Editing a nanobody against a YCII-related protein

The target is a YCII-related domain-containing protein from Cystobacterineae.

Target sequence: MPSSLFFARLVPNRPDFPLSMTADEQATMRAHGEFLQGQFAAGTLVVAGPVLDPAGVFGMAVFEAESLDEVHRLLERDPARAVGRYEVASMGPSIVRPARPAGS

Starting nanobody, numbered sequentially rather than by an antibody scheme: EVQLVESGGGLVQPGGSLTLSCAASGSTSSILLTAWYRQAPGKKRELVAGIDFQGLTDYMDSVKGRFTISRDNAKNSVYLQMNSLRAEDTAVYYCAAVGLRSAGSGDLTGYWGQGTLVTVSS

Backbone model:
Amino acid sequence: MPSSLFFARLVPNRPDFPLSMTADEQATMRAHGEFLQGQFAAGTLVVAGPVLDPAGVFGMAVFEAESLDEVHRLLERDPARAVGRYEVASMGPSIVRPARPAGS
Amino acid sequence: EVQLVESGGGLVQPGGSLTLSCAASGSTSSILLTAWYRQAPGKKRELVAGIDFQGLTDYMDSVKGRFTISRDNAKNSVYLQMNSLRAEDTAVYYCAAVGLRSAGSGDLTGYWGQGTLVTVSS
Repeated sequence: MPSSLFFARLVPNRPDFPLSMTADEQATMRAHGEFLQGQFAAGTLVVAGPVLDPAGVFGMAVFEAESLDEVHRLLERDPARAVGRYEVASMGPSIVRPARPAGS
Repeated sequence: EVQLVESGGGLVQPGGSLTLSCAASGSTSSILLTAWYRQAPGKKRELVAGIDFQGLTDYMDSVKGRFTISRDNAKNSVYLQMNSLRAEDTAVYYCAAVGLRSAGSGDLTGYWGQGTLVTVSS
């Protein structure tokens, strides 16, 4: 099945996140990190990380999937939905460097 | 661990100027983003201005052209120059920083200063 790339933005529910994280929020972000690592190992996550926007930190990720609906279903399982909202869009033709070999 | 100490607050007349300072100590090389927030009585705390470790800045709309955020890496300090002050700028101003929890980690953490009061009054 052919696959495409999808851009996802995780916008925190409050603009000062990650400042003043509660213990529950910290646990959620750890679980979110584990979710992303699982998607990376499975080959569905291409890249993810925080964007250090001075107007407010947000998360970004690029997923490989067969459809936008598949990405939405995938993100239903992301614990970070407790602390933010996902905005997802299809990407056009993209340039991605090859994965680095193990042990390089 | 990072500690932030604000200074420079005080009483100033409308139209006046004030410079706030935020001195950071501890593992300051882990700081990726520093920002000023303010909270007026009865209002939610709001982001005023931010600066990242490479010098990219942004400001809330109501302070653009009046406030300038800057950083002095040698002194581990971030400044907020406030010009053309108005009564509605009266608030407690807080310095905040976002940084890495540990070296080589992707985890972020946040720190707050104690706040410094700015009063704009005749």

All structures and binding outcomes here are computed predictions, not measurements.

Design 1. What do the binder edits L33->Y, L56->W and D58->R do?

Result: They are expected to hurt binding. Binder L33 in CDR1 and L56 and D58 in CDR2 all start against target P54. Arginine could relieve the repulsion between binder D58 and target D53, but this bulkier design cannot be placed reliably, so its contacts are unknown.

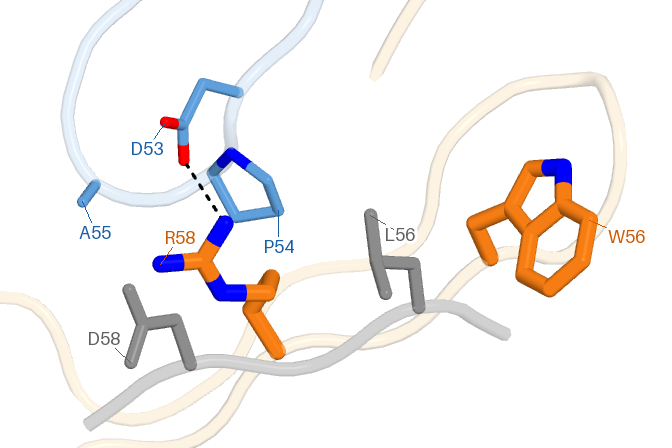
Binder edits D58->R and L56->W near target D53, P54 and A55, with old side chains gray, new ones orange and target residues blue. Dashes in these pictures mark polar contacts in a single prediction; the discussion ignores those that don't recur across predictions.

Design 2. How does the starting binder fare with L32->Y, L33->I and G50->W?

Result: Computed binding goes down sharply. Before the edits, binder L32 rests on target L52, while binder L33 and, faintly, G50 meet target P54. No dependable structure emerges, though the added rings may crowd this target loop.

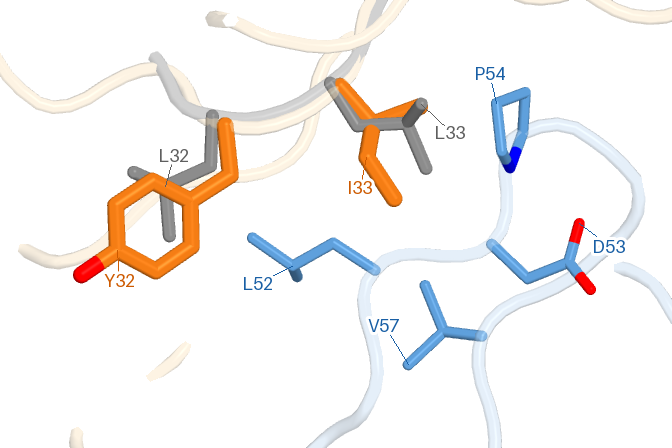
Binder edits L33->I and L32->Y, laid onto the earlier pose, with target L52, P54 and V57.

Design 3. What follows from L56->Y and R101->G?

Result: Predicted binding is about unchanged, and the start remains the running best. Binder position 56 gives up target P54, and position 101 its faint contact with target M21. Elsewhere, binder D107 gains target R30, binder Y37 leaves target D16, and binder W112 moves its hydrogen bond from target S20 to the L19 backbone. Gains and losses may cancel.

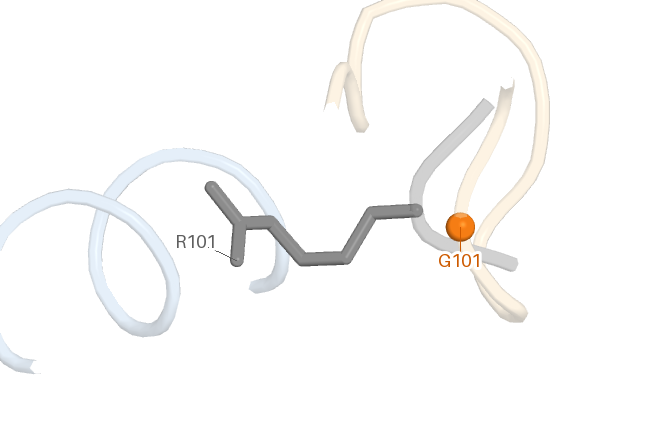
Binder edit R101->G, with the old binder laid onto the new pose and no target residue near enough to draw.

Design 4. What if CDR3 takes A96->I, A97->L and G110->I?

Result: The design comes out far behind in the prediction. Binder A96 originally sits against target L19, in a helix, and binder A97 and G110 graze the same leucine. Larger hydrophobic groups may not fit there, although the new arrangement is too uncertain to tell.

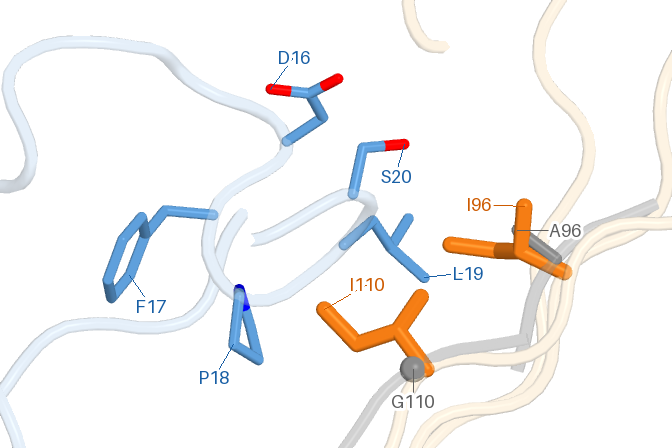
Binder edits G110->I and A96->I, overlaid on the earlier pose, around target P18 and L19.

Design 5. How do D58->A and Y111->F affect the binder?

Result: They are predicted to diminish binding. Alanine removes a negative charge near target D53, but also shortens a side chain that touches target P54. Binder Y111 only brushes target L19 beforehand. With no trustworthy placement, the cause stays open.

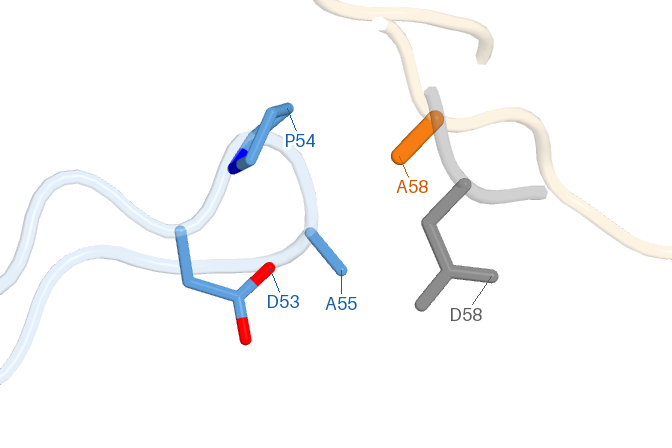
Binder edit D58->A beside target D53, P54 and A55.

Design 6. What happens with D52->N, A103->Y and G110->D?

Result: Computed binding goes down. In the running best, binder D52 skims target L52, binder A103 has no lasting partner, and binder G110 lies by target P18 and L19. A charge beside that nonpolar pair could be costly, but the edited complex is not modelled with confidence.

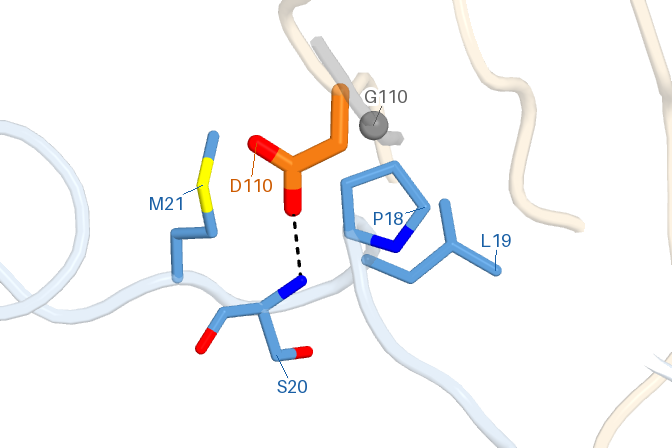
Binder edit G110->D with target P18, L19, S20 and M21.

Design 7. Where do V98->I and G110->W leave the design?

Result: It falls far behind in the prediction, with no reliable bound structure. Binder V98 already fits against target P18 and L19, with binder G110 alongside. Isoleucine, aspartate and tryptophan at 110 all accompany losses, which suggests limited room, though none is tested alone.

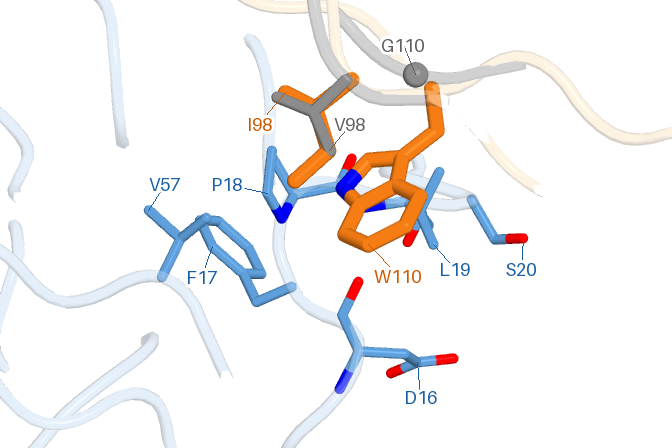
Binder edits V98->I and G110->W, superimposed on the earlier pose, near target P18, L19 and V57.

Design 8. What is the effect of R101->Y with Y111->F?

Result: The pair is expected to hurt binding. These CDR3 residues start with only glancing contacts, to target M21 and L19 respectively, and their new positions are uncertain. The contacts do not explain the loss.

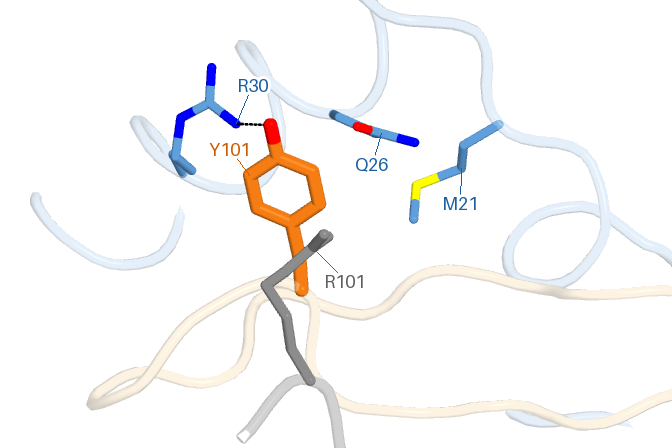
Binder edit R101->Y near target M21, Q26 and R30.

Design 9. How do L32->F, L33->Y and S105->N compare with the start?

Result: They are predicted to diminish binding greatly. The two CDR1 leucines originally meet target L52 and P54, while binder S105 has no steady contact. Rigid rings may suit that loop less well than leucines do, but there is no firm structure to confirm it.

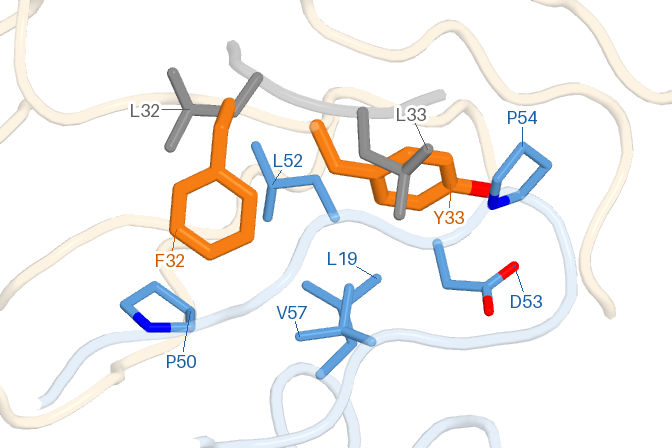
Binder edits L32->F and L33->Y facing target P50, L52, P54 and V57.

Design 10. What comes of D52->T and D107->E?

Result: The modelled interface improves, and this becomes the running best. Where binder D52 only skims target L52, T52 nestles against both target L52 and P54. Threonine drops the charge and brings a methyl group, which plausibly suits these nonpolar neighbours. In CDR3, the longer E107 just reaches target R30, whereas D107 has no steady partner. Either edit may contribute.

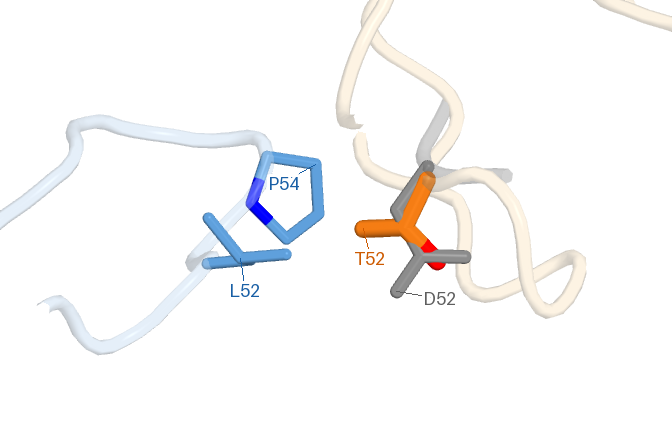
Binder edit D52->T beside target L52 and P54.

Design 11. What do T52->D, R101->L and T109->I do to the new running best?

Result: The modelled interface deteriorates. With aspartate back at binder position 52, the close fit to target L52 and P54 fades, and binder L56 also loses P54. Binder L101 and I109 make only marginal contacts around target Q26. This supports a role for T52, which is kept.

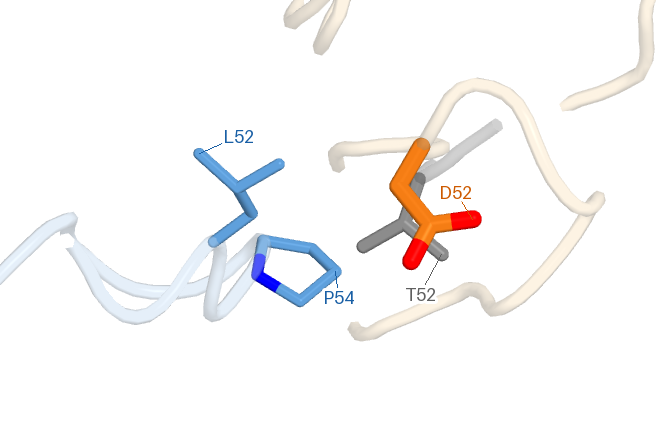
Binder edit T52->D with target L52 and P54.

Design 12. How does the binder respond to G50->A, S105->T and T109->S?

Result: Computed binding goes up, and all three edits carry forward. Binder A50 now presses on target P54, and binder T105 finds target G33, where the lack of a side chain leaves the helix surface open. Each added methyl group may fill a small gap. Binder S109 grazes target M21 and Q26 as well as P18, and the binder G104 backbone gains a hydrogen bond to target Q37.

There are trades elsewhere. Binder L33 loosens from target P54 and binder Y37 from target D16. One like-charge pairing, binder D58 with target D53, disappears as another appears between binder R101 and target R30.

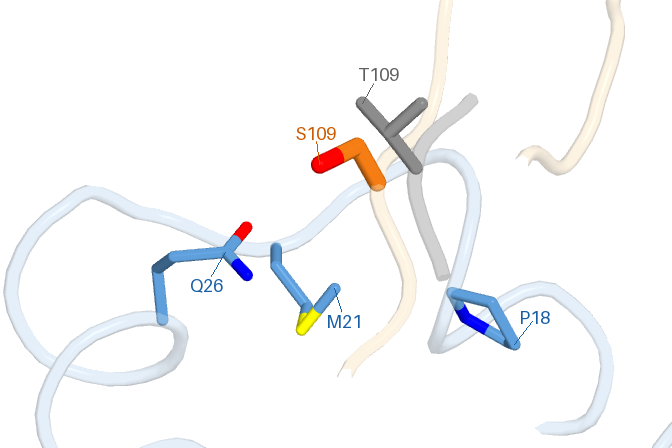
Binder edit T109->S near target P18, M21 and Q26.

Design 13. What about L32->F, T105->G and E107->G?

Result: These are expected to hurt binding badly. In the running best, binder E107 now lies along target R30, forms a salt bridge with it and hydrogen bonds to target Q26. Glycines remove both that side chain and the one covering target G33, while phenylalanine replaces the leucine on target L52. Any of these could matter, and the new binding geometry is unresolved.

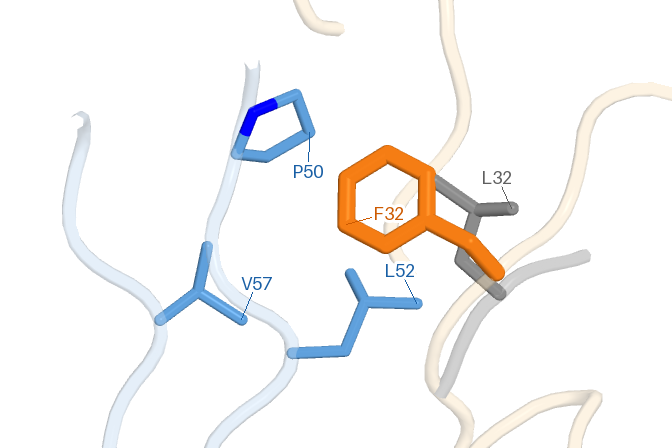
Binder edit L32->F with target P50, L52 and V57.

Design 14. How do G104->L, T105->S and E107->G play out?

Result: The design comes out behind in the prediction. Binder G107 loses target Q26 and R30, binder S105 scarcely reaches target G33, and binder L104 lacks the earlier backbone hydrogen bond to target Q37. CDR3 appears to loosen along this helical face.

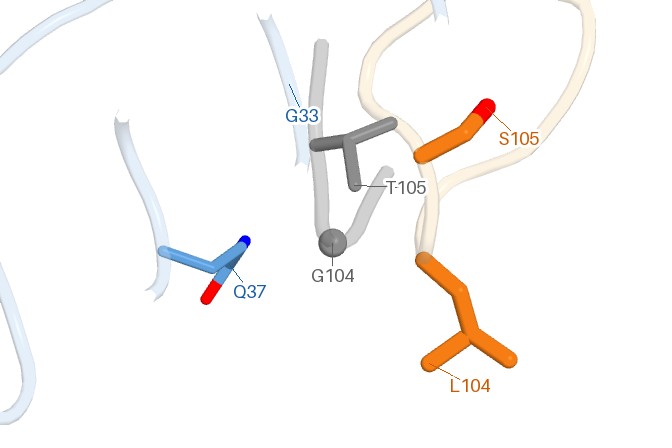
Binder edits G104->L and T105->S beside target G33 and Q37.

Design 15. What happens when G104->L is paired with S102->N?

Result: The pair is predicted to boost binding and joins the running best. Binder L104 keeps the backbone hydrogen bond to target Q37, and binder position 102 has no steady contact before or after, so the contacts leave the gain unexplained. Since leucine is acceptable here, the loss in design 14 more likely involves the edits at 105 and 107.

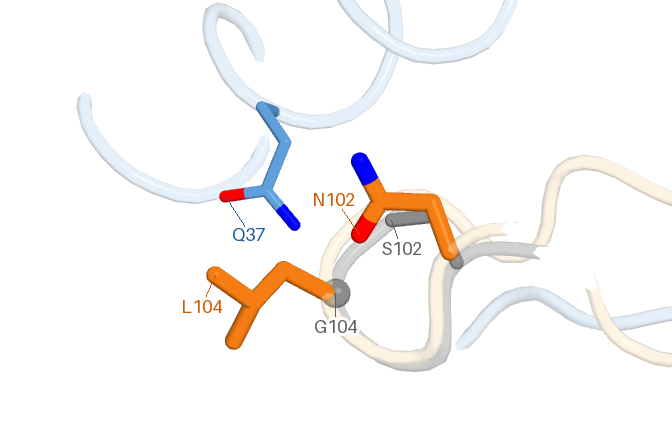
Binder edits G104->L and S102->N with target Q37.

Design 16. What do the reversions T52->D, L104->G and T105->S bring?

Result: The modelled interface deteriorates markedly. Binder D52 lets go of target L52 and P54, binder S105 only brushes target G33 and Q37, and binder L108 slips off target P18. The backbone bond from binder position 104 survives, so lost nonpolar contact is a plausible cause.

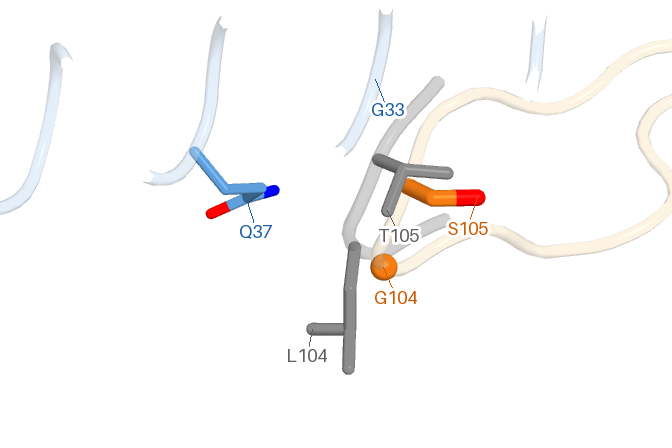
Binder edits T105->S and L104->G near target G33 and Q37.

Design 17. How does a design with A50->F, E107->Q and L108->I fare?

Result: Computed binding goes down steeply, and no credible placement is found. Phenylalanine may overfill the space by target P54, as tryptophan may in design 2. Neutral glutamine cannot keep the salt bridge to target R30, and isoleucine reshapes a side chain that rests on target P18 and P50. These effects cannot be separated.

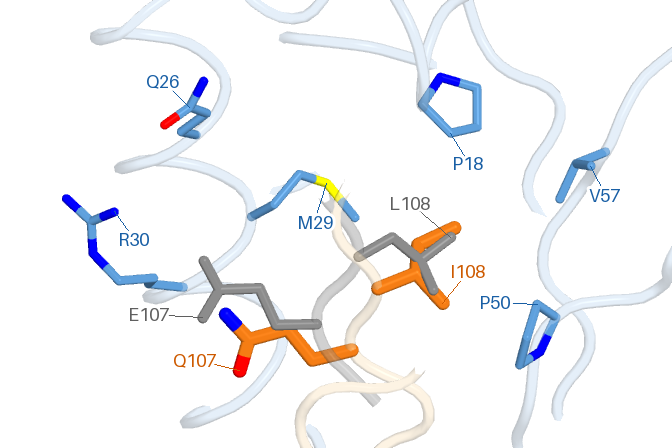
Binder edits L108->I and E107->Q among target P18, Q26, R30 and P50.

Design 18. What is the outcome of L56->V, T57->M and G99->A?

Result: The design comes out ahead in the prediction and becomes the running best. The smaller binder V56 still holds target P54, binder M57 grazes it as T57 does, and binder position 99 still has no stable partner. Framework L47 gains contact with target A55, so the benefit may come indirectly from how the binder settles.

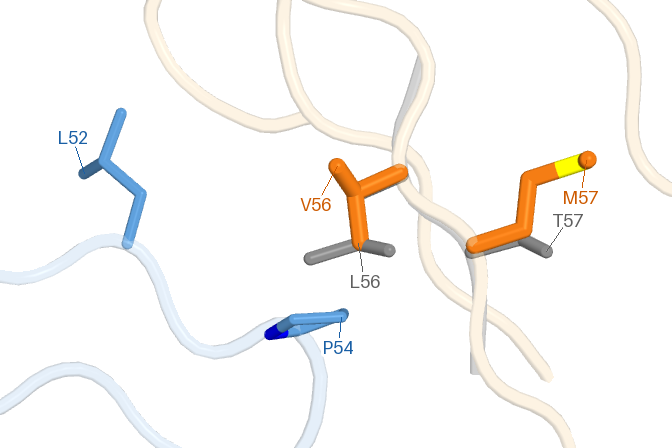
Binder edits L56->V and T57->M beside target L52 and P54.

Design 19. What do L33->Y and Q54->F change?

Result: They are predicted to diminish binding substantially. Binder Y33 turns glancing contacts into close ones with target P54 and V57 and hydrogen bonds to the P54 backbone, while binder F54 settles onto target L52. However, binder F53 loses target L52 and binder L108 loses target P18. The new rings seem to win their contacts at the expense of established ones.

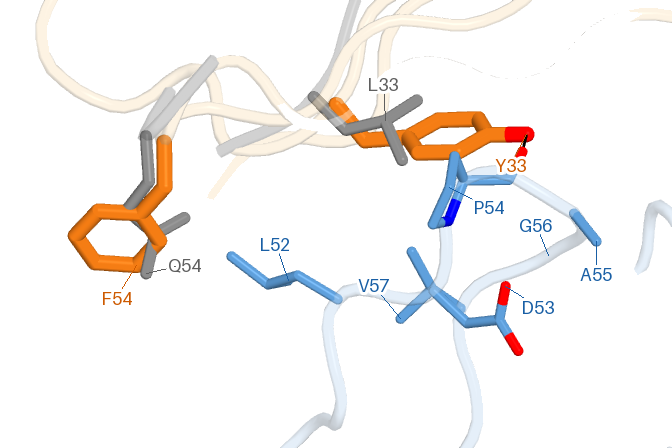
Binder edits L33->Y and Q54->F along target L52, P54 and V57.

The overall best is design 18, which comes out far ahead of the start in the prediction and has a confidently modelled interface. It carries G50->A, D52->T, L56->V, T57->M, G99->A, S102->N, G104->L, S105->T, D107->E and T109->S.

Final sequence: EVQLVESGGGLVQPGGSLTLSCAASGSTSSILLTAWYRQAPGKKRELVAAITFQGVMDYMDSVKGRFTISRDNAKNSVYLQMNSLRAEDTAVYYCAAVALRNALTGELSGYWGQGTLVTVSS

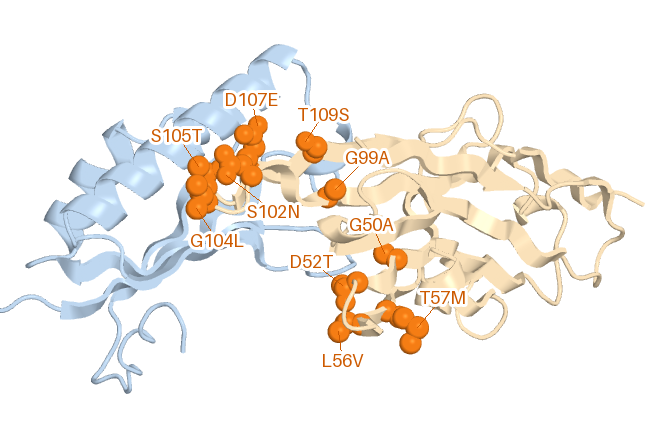
The whole final complex, with the target pale blue, the binder pale orange and side chains that differ from the start as orange spheres.

Around the target loop bearing L52 and P54, the predictions favor compact, uncharged binder side chains: alanine at 50, threonine at 52 and valine or leucine at 56, supported by binder L32, L47, F53 and D58. At target P18 and L19, they favor keeping the largely hydrophobic cover of binder Y37, A96, V98, L108 and W112, along with G110, whose backbone hydrogen bonds to that of target P18. Along the target's helical face, they favor binder glutamate at 107 for target Q26 and R30, threonine at 105 for target G33, and leucine at 104 with its backbone bonded to target Q37.

Because the edits come in groups, advice on any single position is an inference. The predictions favor avoiding aromatic rings at binder positions 32, 33 and 50, aspartate at 52, bulky or charged replacements for G110, and loss of the negative charge at 107. On this target, modest additions that preserve the existing fit tend to do better in the models than large rings at the interface.